Mutating a minibinder against an AsnC-family transcriptional regulator

An exposed β-strand edge beside a helical surface poses two chemical problems at once. Its backbone needs hydrogen-bond partners, while the neighbouring mix of polar and nonpolar side chains needs a surface of complementary shape. The target here, an AsnC-family transcriptional regulator from Hyphomicrobiales, presented such a site to a 92-residue minibinder. All structures were predicted, and every verdict on binding was computed from their interfaces rather than measured.

Target sequence: MVSDLELRILRKLQADGRMTNAALAEAVNLSAASCHRYKQKLLQDGLISSIRAHVRPEAVHLSTLVMVGVVLDQSTQESLSEFEKAICCNELKGVLDCYLVSGEYDYILKIRVRDIEAFNRLHANHLIRLPRVSQLRTFFVLKAVRDNELLPF

Starting binder sequence: GYGRDAERLVEKGETVVIPLSYGYHLVLTMENPPESPEVIIWIYLKKGDKLMRLSGIRIPKDKLSVEKVANIIEKAVAQAEALIAKLEALAQ

Predicted starting complex, target first:
């Protein structure tokens, strides 16, 4: 259970992860010592998963974003588990996320690569070779209309 | 429909090239390794030197048919034309 105080702390840190303990304590009406303890507890309990820089993909030459629908040969637990083990254990650079979804696809992959040629190589040489894969369907992201990762709470 | 194109791909192993809007071409090839119980149908969109891989489909050889592949081509054409329309809209 997340308290109202914890929510206020989370909102401030989501907005500014570099916020000093003194500034955070003042913003949420805590002593510096109490604020430090709450922040450490939130980190320790995993309510804050990490604090990281948000890197613009263009700055690191990963401007190409592609979603790929994956259909497995069967939607059995055996097929799902075998594919999931491979996608989690393989170091397929460029595959950022993998989601089990409802609908005509079993999984949606989120992929960031340098360019379309790099995607074509990943698609032809690696993605089709993952276990149990029956079909791959490419969805090129032509425009990022909204790309807001901030949680609304 | 796409029955003759599907026959060329399935029965003759020929690369199928279908002209689309704005100078794009839909290209289908079939990878048919003799030791494998399956084929792979590759589908990509091409304009000049630009190539965009759209789909890869594994089909067991005992379920491979001209009718099934004709339906795959029909869907791929529709999806590729929808993509082309968006690409052209963004270029304006």
């Amino acid at each position: 259970m997340v308290s109202d105080l914890e929510l206020r702390i989370l909102r401030k840190l989501q907005a500014d992860g570099r916020m000093t303990n003194a500034a955070l304590a003042e913003a949420v009406n805590l002593s510096a010592a109490s604020c430090h303890r709450y922040k450490q507890k939130l980190l320790q309990d995993g309510l804050i998963s990490s604090i990281r820089a948000h890197v613009r993909p263009e700055a690191v030459h990963l401007s190409t974003l592609v979603m790929v629908g994956v259909v497995l040969d069967q939607s059995t637990q055996e097929s799902l588990s075998e594919f999931e083990k491979a996608i989690c254990c393989n170091e397929l650079k460029g595959v950022l996320d993998c989601y089990l979804v409802s609908g005509e696809y079993d999984y949606i992959l989120k992929i960031r690569v340098r360019d379309i040629e790099a995607f074509n190589r990943l698609h032809a040489n690696h993605l089709i070779r993952l276990p149990r894969v029956s079909q791959l369907r490419t969805f090129f992201v032509l425009k990022a209309v909204r790309d807001n990762e901030l949680l609304p709470f | 429909g796409y029955g003759r194109d599907a026959e060329r791909l399935v029965e003759k192993g020929e690369t199928v090239v279908i002209p689309l809007s704005y100078g794009y071409h839909l290209v289908l090839t079939m990878e048919n390794p003799p030791e494998s119980p399956e084929v792979i149908i590759w589908i990509y969109l091409k304009k000049g030197d630009k190539l965009m891989r759209l789909s890869g489909i594994r089909i067991p050889k005992d379920k491979l048919s001209v009718e099934k592949v004709a339906n795959i081509i029909e869907k791929a054409v529709a999806q590729a034309e929808a993509l082309i329309a968006k690409l052209e809209a963004l270029a304006q």

In the starting model, binder strand 4 paired with the target strand running from S134 to T138. Side chains from binder strands 3 and 4 met the target's helical surface, and binder helix 2 lay against target R137 and L142. Each design was made from the best sequence up to that point, called the parent sequence, and compared with it.

Design 1 was R53K+L54F, both in strand 4. R53 had rested against target N120, H123 and A124, while L54 had paired its backbone with target T138 and touched F140. The design scored below the parent sequence and was dropped. K53 kept the arginine's contacts, and F54 kept the backbone bonds but lay against target R137 instead of F140. The ring may have fitted the leucine's space poorly, although the two mutations were not separated.

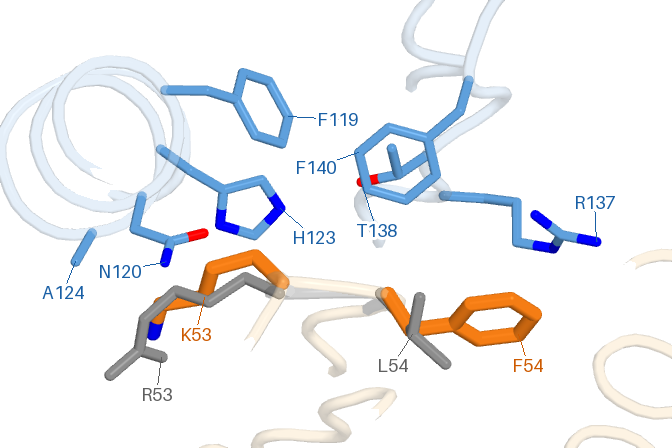
R53K+L54F near target N120, H123, R137 and F140, with old side chains in gray, new ones in orange and target residues in blue. These views use one predicted model apiece and draw its polar contacts as dashes; only those that persist from model to model count as bonds in the text.

Design 2, I57V, shortened a strand 4 side chain that touched target Q135. Predicted binding was essentially unchanged, and the parent sequence stayed. Valine still reached Q135, suggesting that isoleucine's extra carbon contributed little.

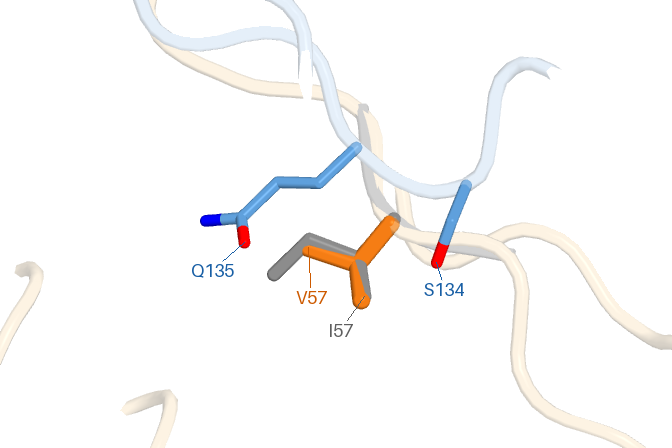
I57V beside target S134 and Q135.

Design 3 combined L51P+R53E in strand 4. The backbone of L51 had hydrogen-bonded to target N120, and R53 had stretched across target N120, H123 and A124. The modelled interface deteriorated, so neither mutation was kept. Both positions retained their backbone hydrogen bonds, but E53 did not reach A124. Partly burying a carboxylate may have been costly, or proline may have strained the strand.

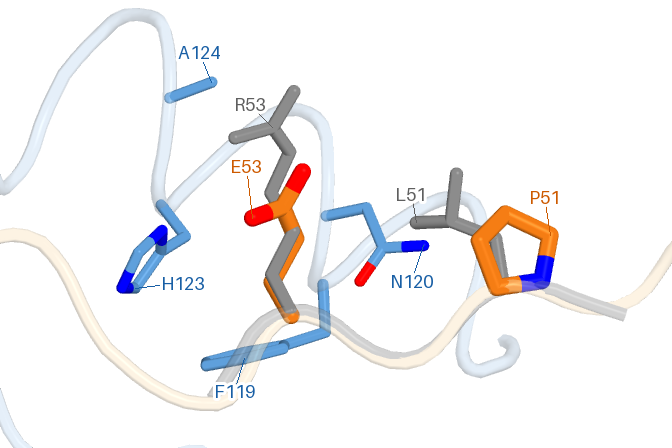
L51P+R53E with target F119, N120, H123 and A124.

In design 4, M52I replaced the strand 4 methionine that lay against target I116 and F140. It was predicted to be severely damaging and was discarded. Isoleucine touched the same two residues. Elsewhere, binder E31 even gained a salt bridge to target R129, and binder R58 a hydrogen bond to the backbone of target V133, so the contacts did not explain the loss. Possibly a side chain branched at its β-carbon could not settle where flexible methionine had.

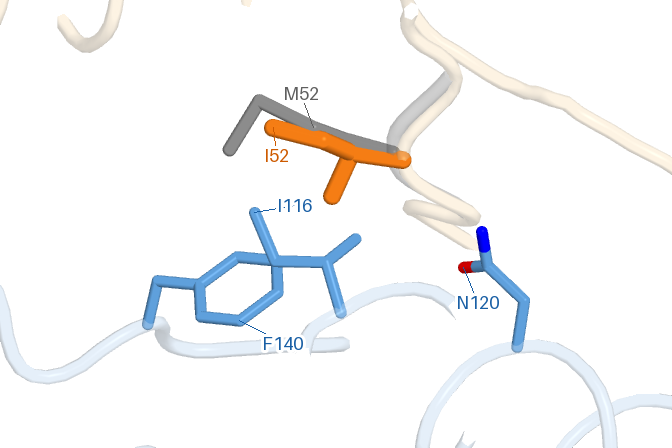
M52I among target I116, N120 and F140.

Design 5, R53V+R58V, exchanged two strand 4 arginines. R53 had contacted target N120, H123 and A124, while R58 had leaned on target I128 and S134 and paired with the S134 backbone. This design came out ahead in the prediction and became the parent sequence. The backbone bonds persisted, V53 traded A124 for target F119, and V58 kept the arginine's partners. Binder I40 now met target I128, and binder E31 formed a salt bridge with target R129. Valine favors strands and avoids bringing charge against nonpolar residues, which may explain the gain, but neither mutation could be credited alone.

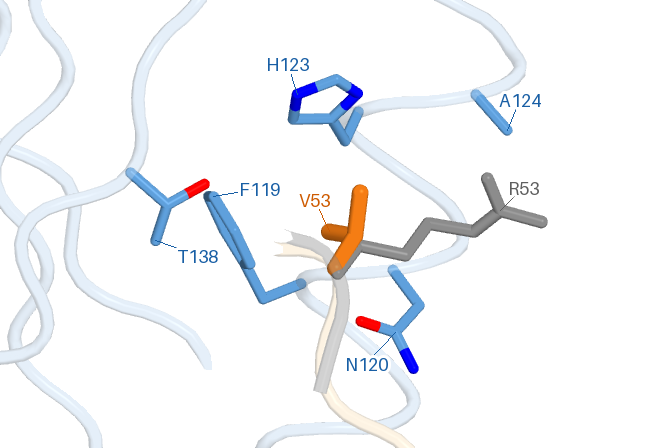
R53V with target F119, N120, H123, A124 and T138.

Design 6, M52E, put an acid in place of the methionine touching target I116 and F140. Predicted binding was reduced, and methionine was retained. Glutamate reached both residues, but these nonpolar neighbours probably offered little compensation for stripping water from its charge.

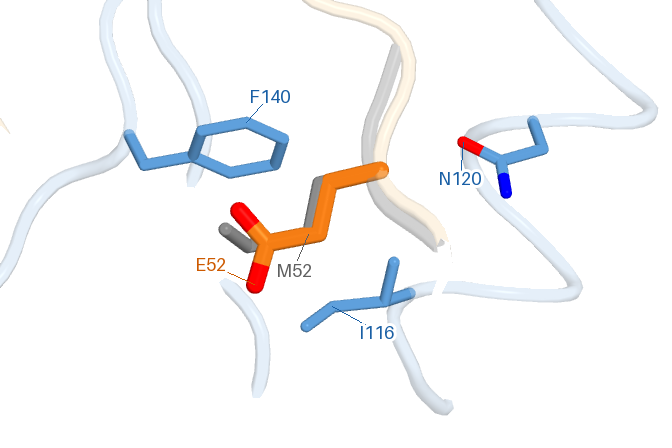
M52E next to target I116, N120 and F140.

Design 7 was W42H+V53Y. In strand 3, W42 had covered target H123, A124 and I128, and in strand 4, V53 had touched target F119, N120 and H123. The pair was predicted to be tolerated, with no gain to carry forward. H42 only grazed I128, Y53 added A124 to the valine's contacts, and binder I57 lost touch with target Q135. The larger residue at 53 may have made up for the smaller one at 42.

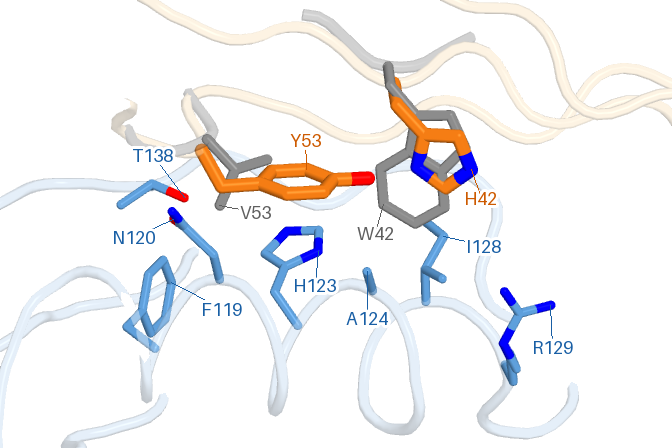
W42H+V53Y with target F119, N120, H123, A124 and I128.

Design 8 introduced M52I+L54Y into strand 4, where M52 had contacted target I116 and F140 and L54 had made backbone hydrogen bonds to target T138. It scored far below the parent sequence and was set aside. The binder could not be placed reliably on the target, leaving its contacts unknown. M52I had already been very harmful alone in an earlier prediction, so the tyrosine's share was unclear.

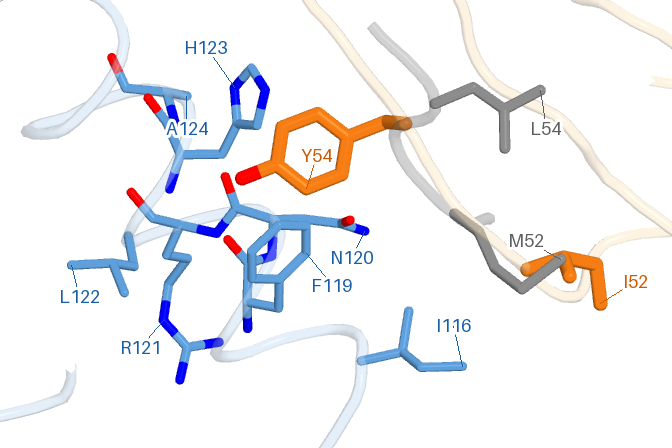
M52I+L54Y laid onto the parent sequence's pose, near target I116, F119, N120 and H123.

Design 9, L87T, altered a helix 2 leucine that rested on target L142. It scored about level with the parent sequence, which was kept. Threonine made only a glancing contact with L142, implying that close packing from this one position was dispensable.

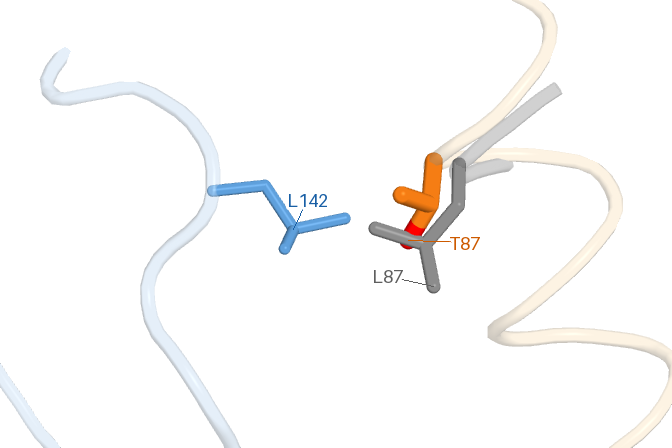
L87T opposite target L142.

Design 10 carried L54Q, at the strand 4 position whose backbone bonded to target T138. Predicted binding was sharply reduced, and leucine stayed. No dependable arrangement of the complex emerged. Since glutamine has the same backbone groups as leucine, the nonpolar side chain may have been needed to hold this stretch of strand in position for pairing.

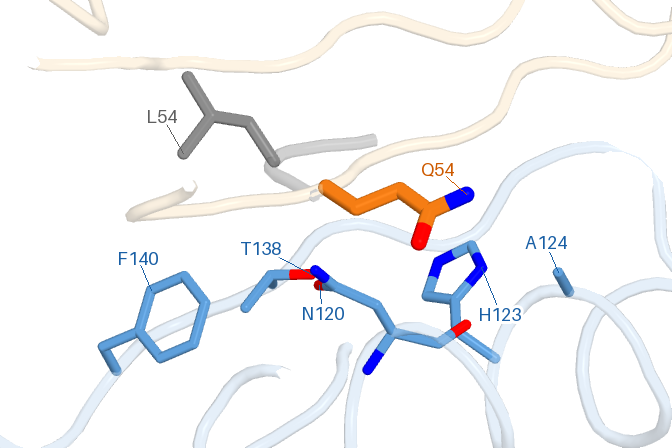
L54Q superimposed on the parent sequence's pose, with target N120, H123, T138 and F140.

Design 11 was E31F+L51I. E31, in strand 2, had formed the salt bridge with target R129, and L51 had bonded through its backbone to target N120. The prediction showed no real change, and the mutations were not adopted. F31 found no lasting partner on the target, while I51 preserved the backbone bond. The salt bridge therefore seemed to be worth little, as is common for ion pairs exposed to water.

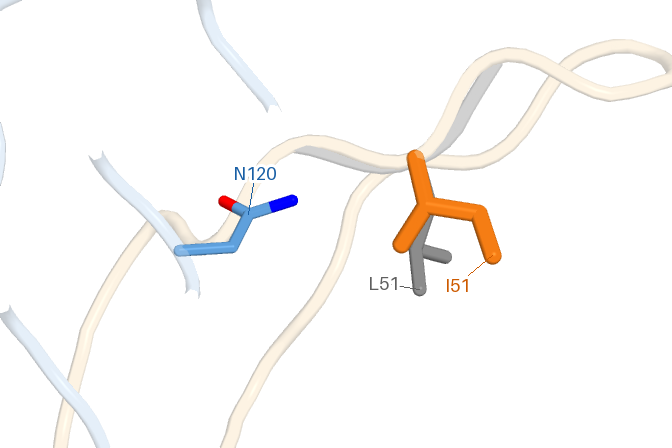
L51I beside target N120.

In design 12, M52L+V58I changed two nonpolar residues of strand 4. M52 had sat against target I116 and F140, and V58 against target I128 and S134. The modelled interface neither improved nor deteriorated appreciably, so the parent sequence stood. The old contacts remained, with L52 also reaching target F119 and I58 target V133, so a wider footprint did not guarantee a gain. Leucine branches farther from the backbone than isoleucine, which may be why it appeared acceptable at 52, though it was not tried alone.

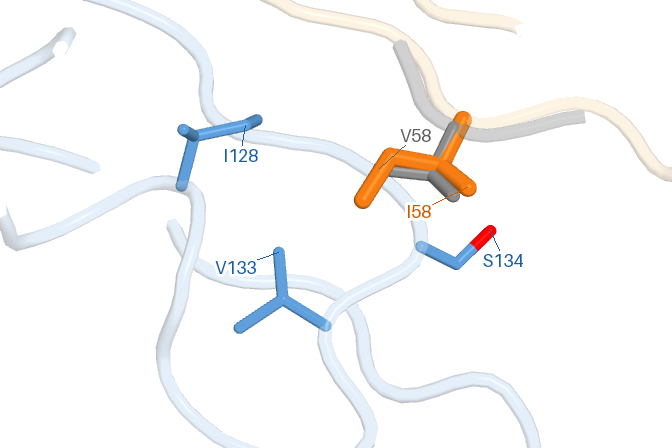
V58I with target I128, V133 and S134.

Design 13 paired W42Y+V58A. The tryptophan had lain over target H123, A124 and I128, and the valine had touched target I128 and S134. Predicted binding was about unchanged, and neither mutation went forward. Y42 held the tryptophan's contacts and added a hydrogen bond to target R129, whereas A58 lost I128 but stayed paired with S134. The two effects might have cancelled, or both might have been small.

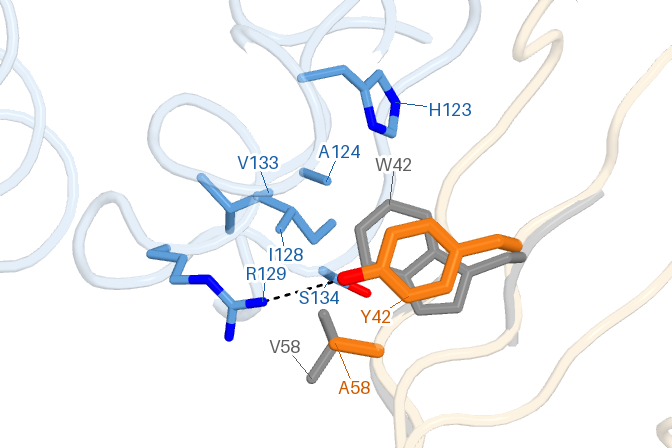
W42Y+V58A near target H123, A124, I128, R129 and S134.

Design 14, W42F, changed only the strand 3 ring lying over target H123, A124 and I128. The mutation was predicted to be advantageous and entered the parent sequence. Phenylalanine touched the same residues, so the contacts gave no direct explanation. Its smaller, wholly nonpolar ring may have fitted this helical patch more comfortably than the indole.

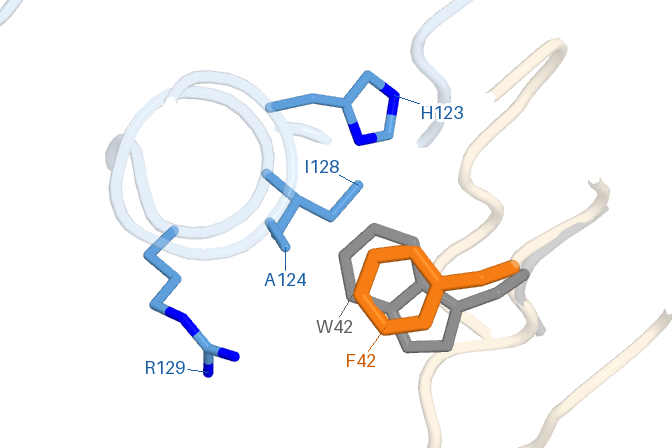
W42F against target H123, A124, I128 and R129.

Design 15, F42W+L87Q, restored tryptophan where F42 had met target H123, A124 and I128, and replaced the helix 2 leucine touching target L142. It came out behind in the prediction, leaving F42 and L87 in place. Both new residues kept their predecessors' partners. Reversing W42F was the likeliest cause, particularly as polar threonine had been tolerated at 87, but a cost from glutamine could not be excluded.

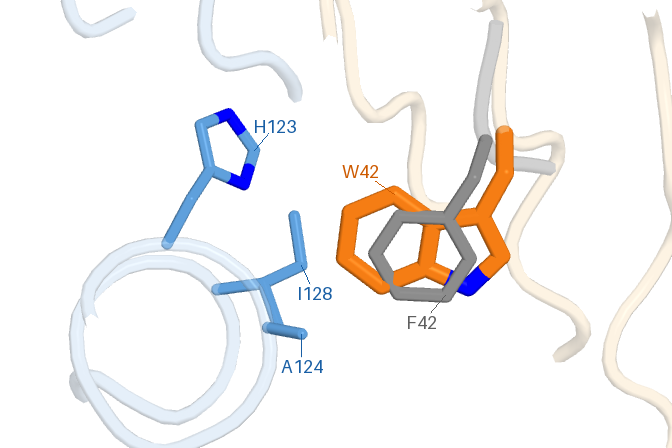
F42W with target H123, A124 and I128.

Design 16 was L83V+L90M, at two helix 2 leucines that both contacted target L142. It was predicted to be tolerated without benefit, and the parent sequence was retained. M90 still reached L142, but V83 had no persistent target contact, and binder K86 also lost L142. This patch again appeared to accept looser packing.

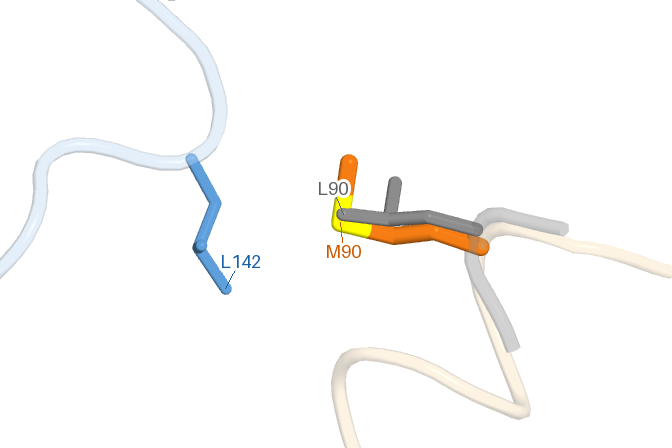
L90M beside target L142.

The best design overall was design 14, carrying W42F+R53V+R58V. It scored far above the starting sequence, and its interface was predicted with confidence.

Final binder sequence: GYGRDAERLVEKGETVVIPLSYGYHLVLTMENPPESPEVIIFIYLKKGDKLMVLSGIVIPKDKLSVEKVANIIEKAVAQAEALIAKLEALAQ

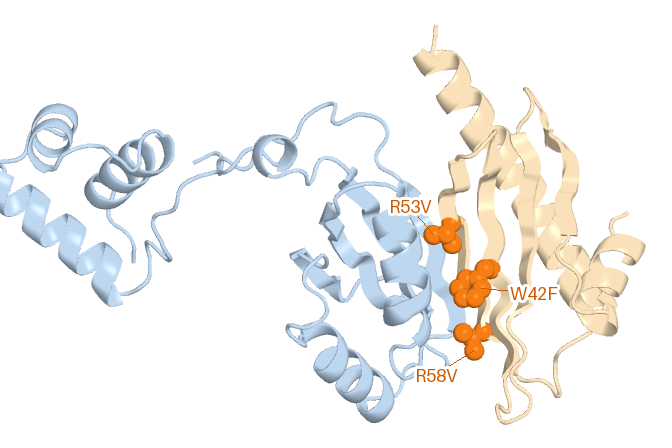
The whole final complex, with the target in pale blue, the binder in pale orange and the side chains that differ from the start as orange spheres.

Against this target, the predictions favored a paired strand edge supported by well-fitting nonpolar side chains. Binder residues 54, 56 and 58 paired their backbones with target T138, L136 and S134, while the backbones of 51 and 53 engaged target N120. Binder position 52, facing target I116 and F140, suited methionine and apparently leucine, and position 54 did best with leucine. Phenylalanine was favored at binder position 42, over target H123, A124 and I128. Valines at 53 and 58 were jointly preferred to arginines, although other uncharged residues were tolerated there in combination with further mutations.

The predictions argued most strongly against isoleucine at binder position 52 and glutamine at 54, and also against glutamate at 52. Aromatic residues at 54, proline at 51 and lysine or glutamate at 53 were suspect, though seen only in double mutants. The salt bridge to target R129 and the packing around target L142 were more forgiving. What the models appeared to reward was side-chain shape and nonpolar character along the paired strand and on the helical patch beside it, more than extra contacts as such.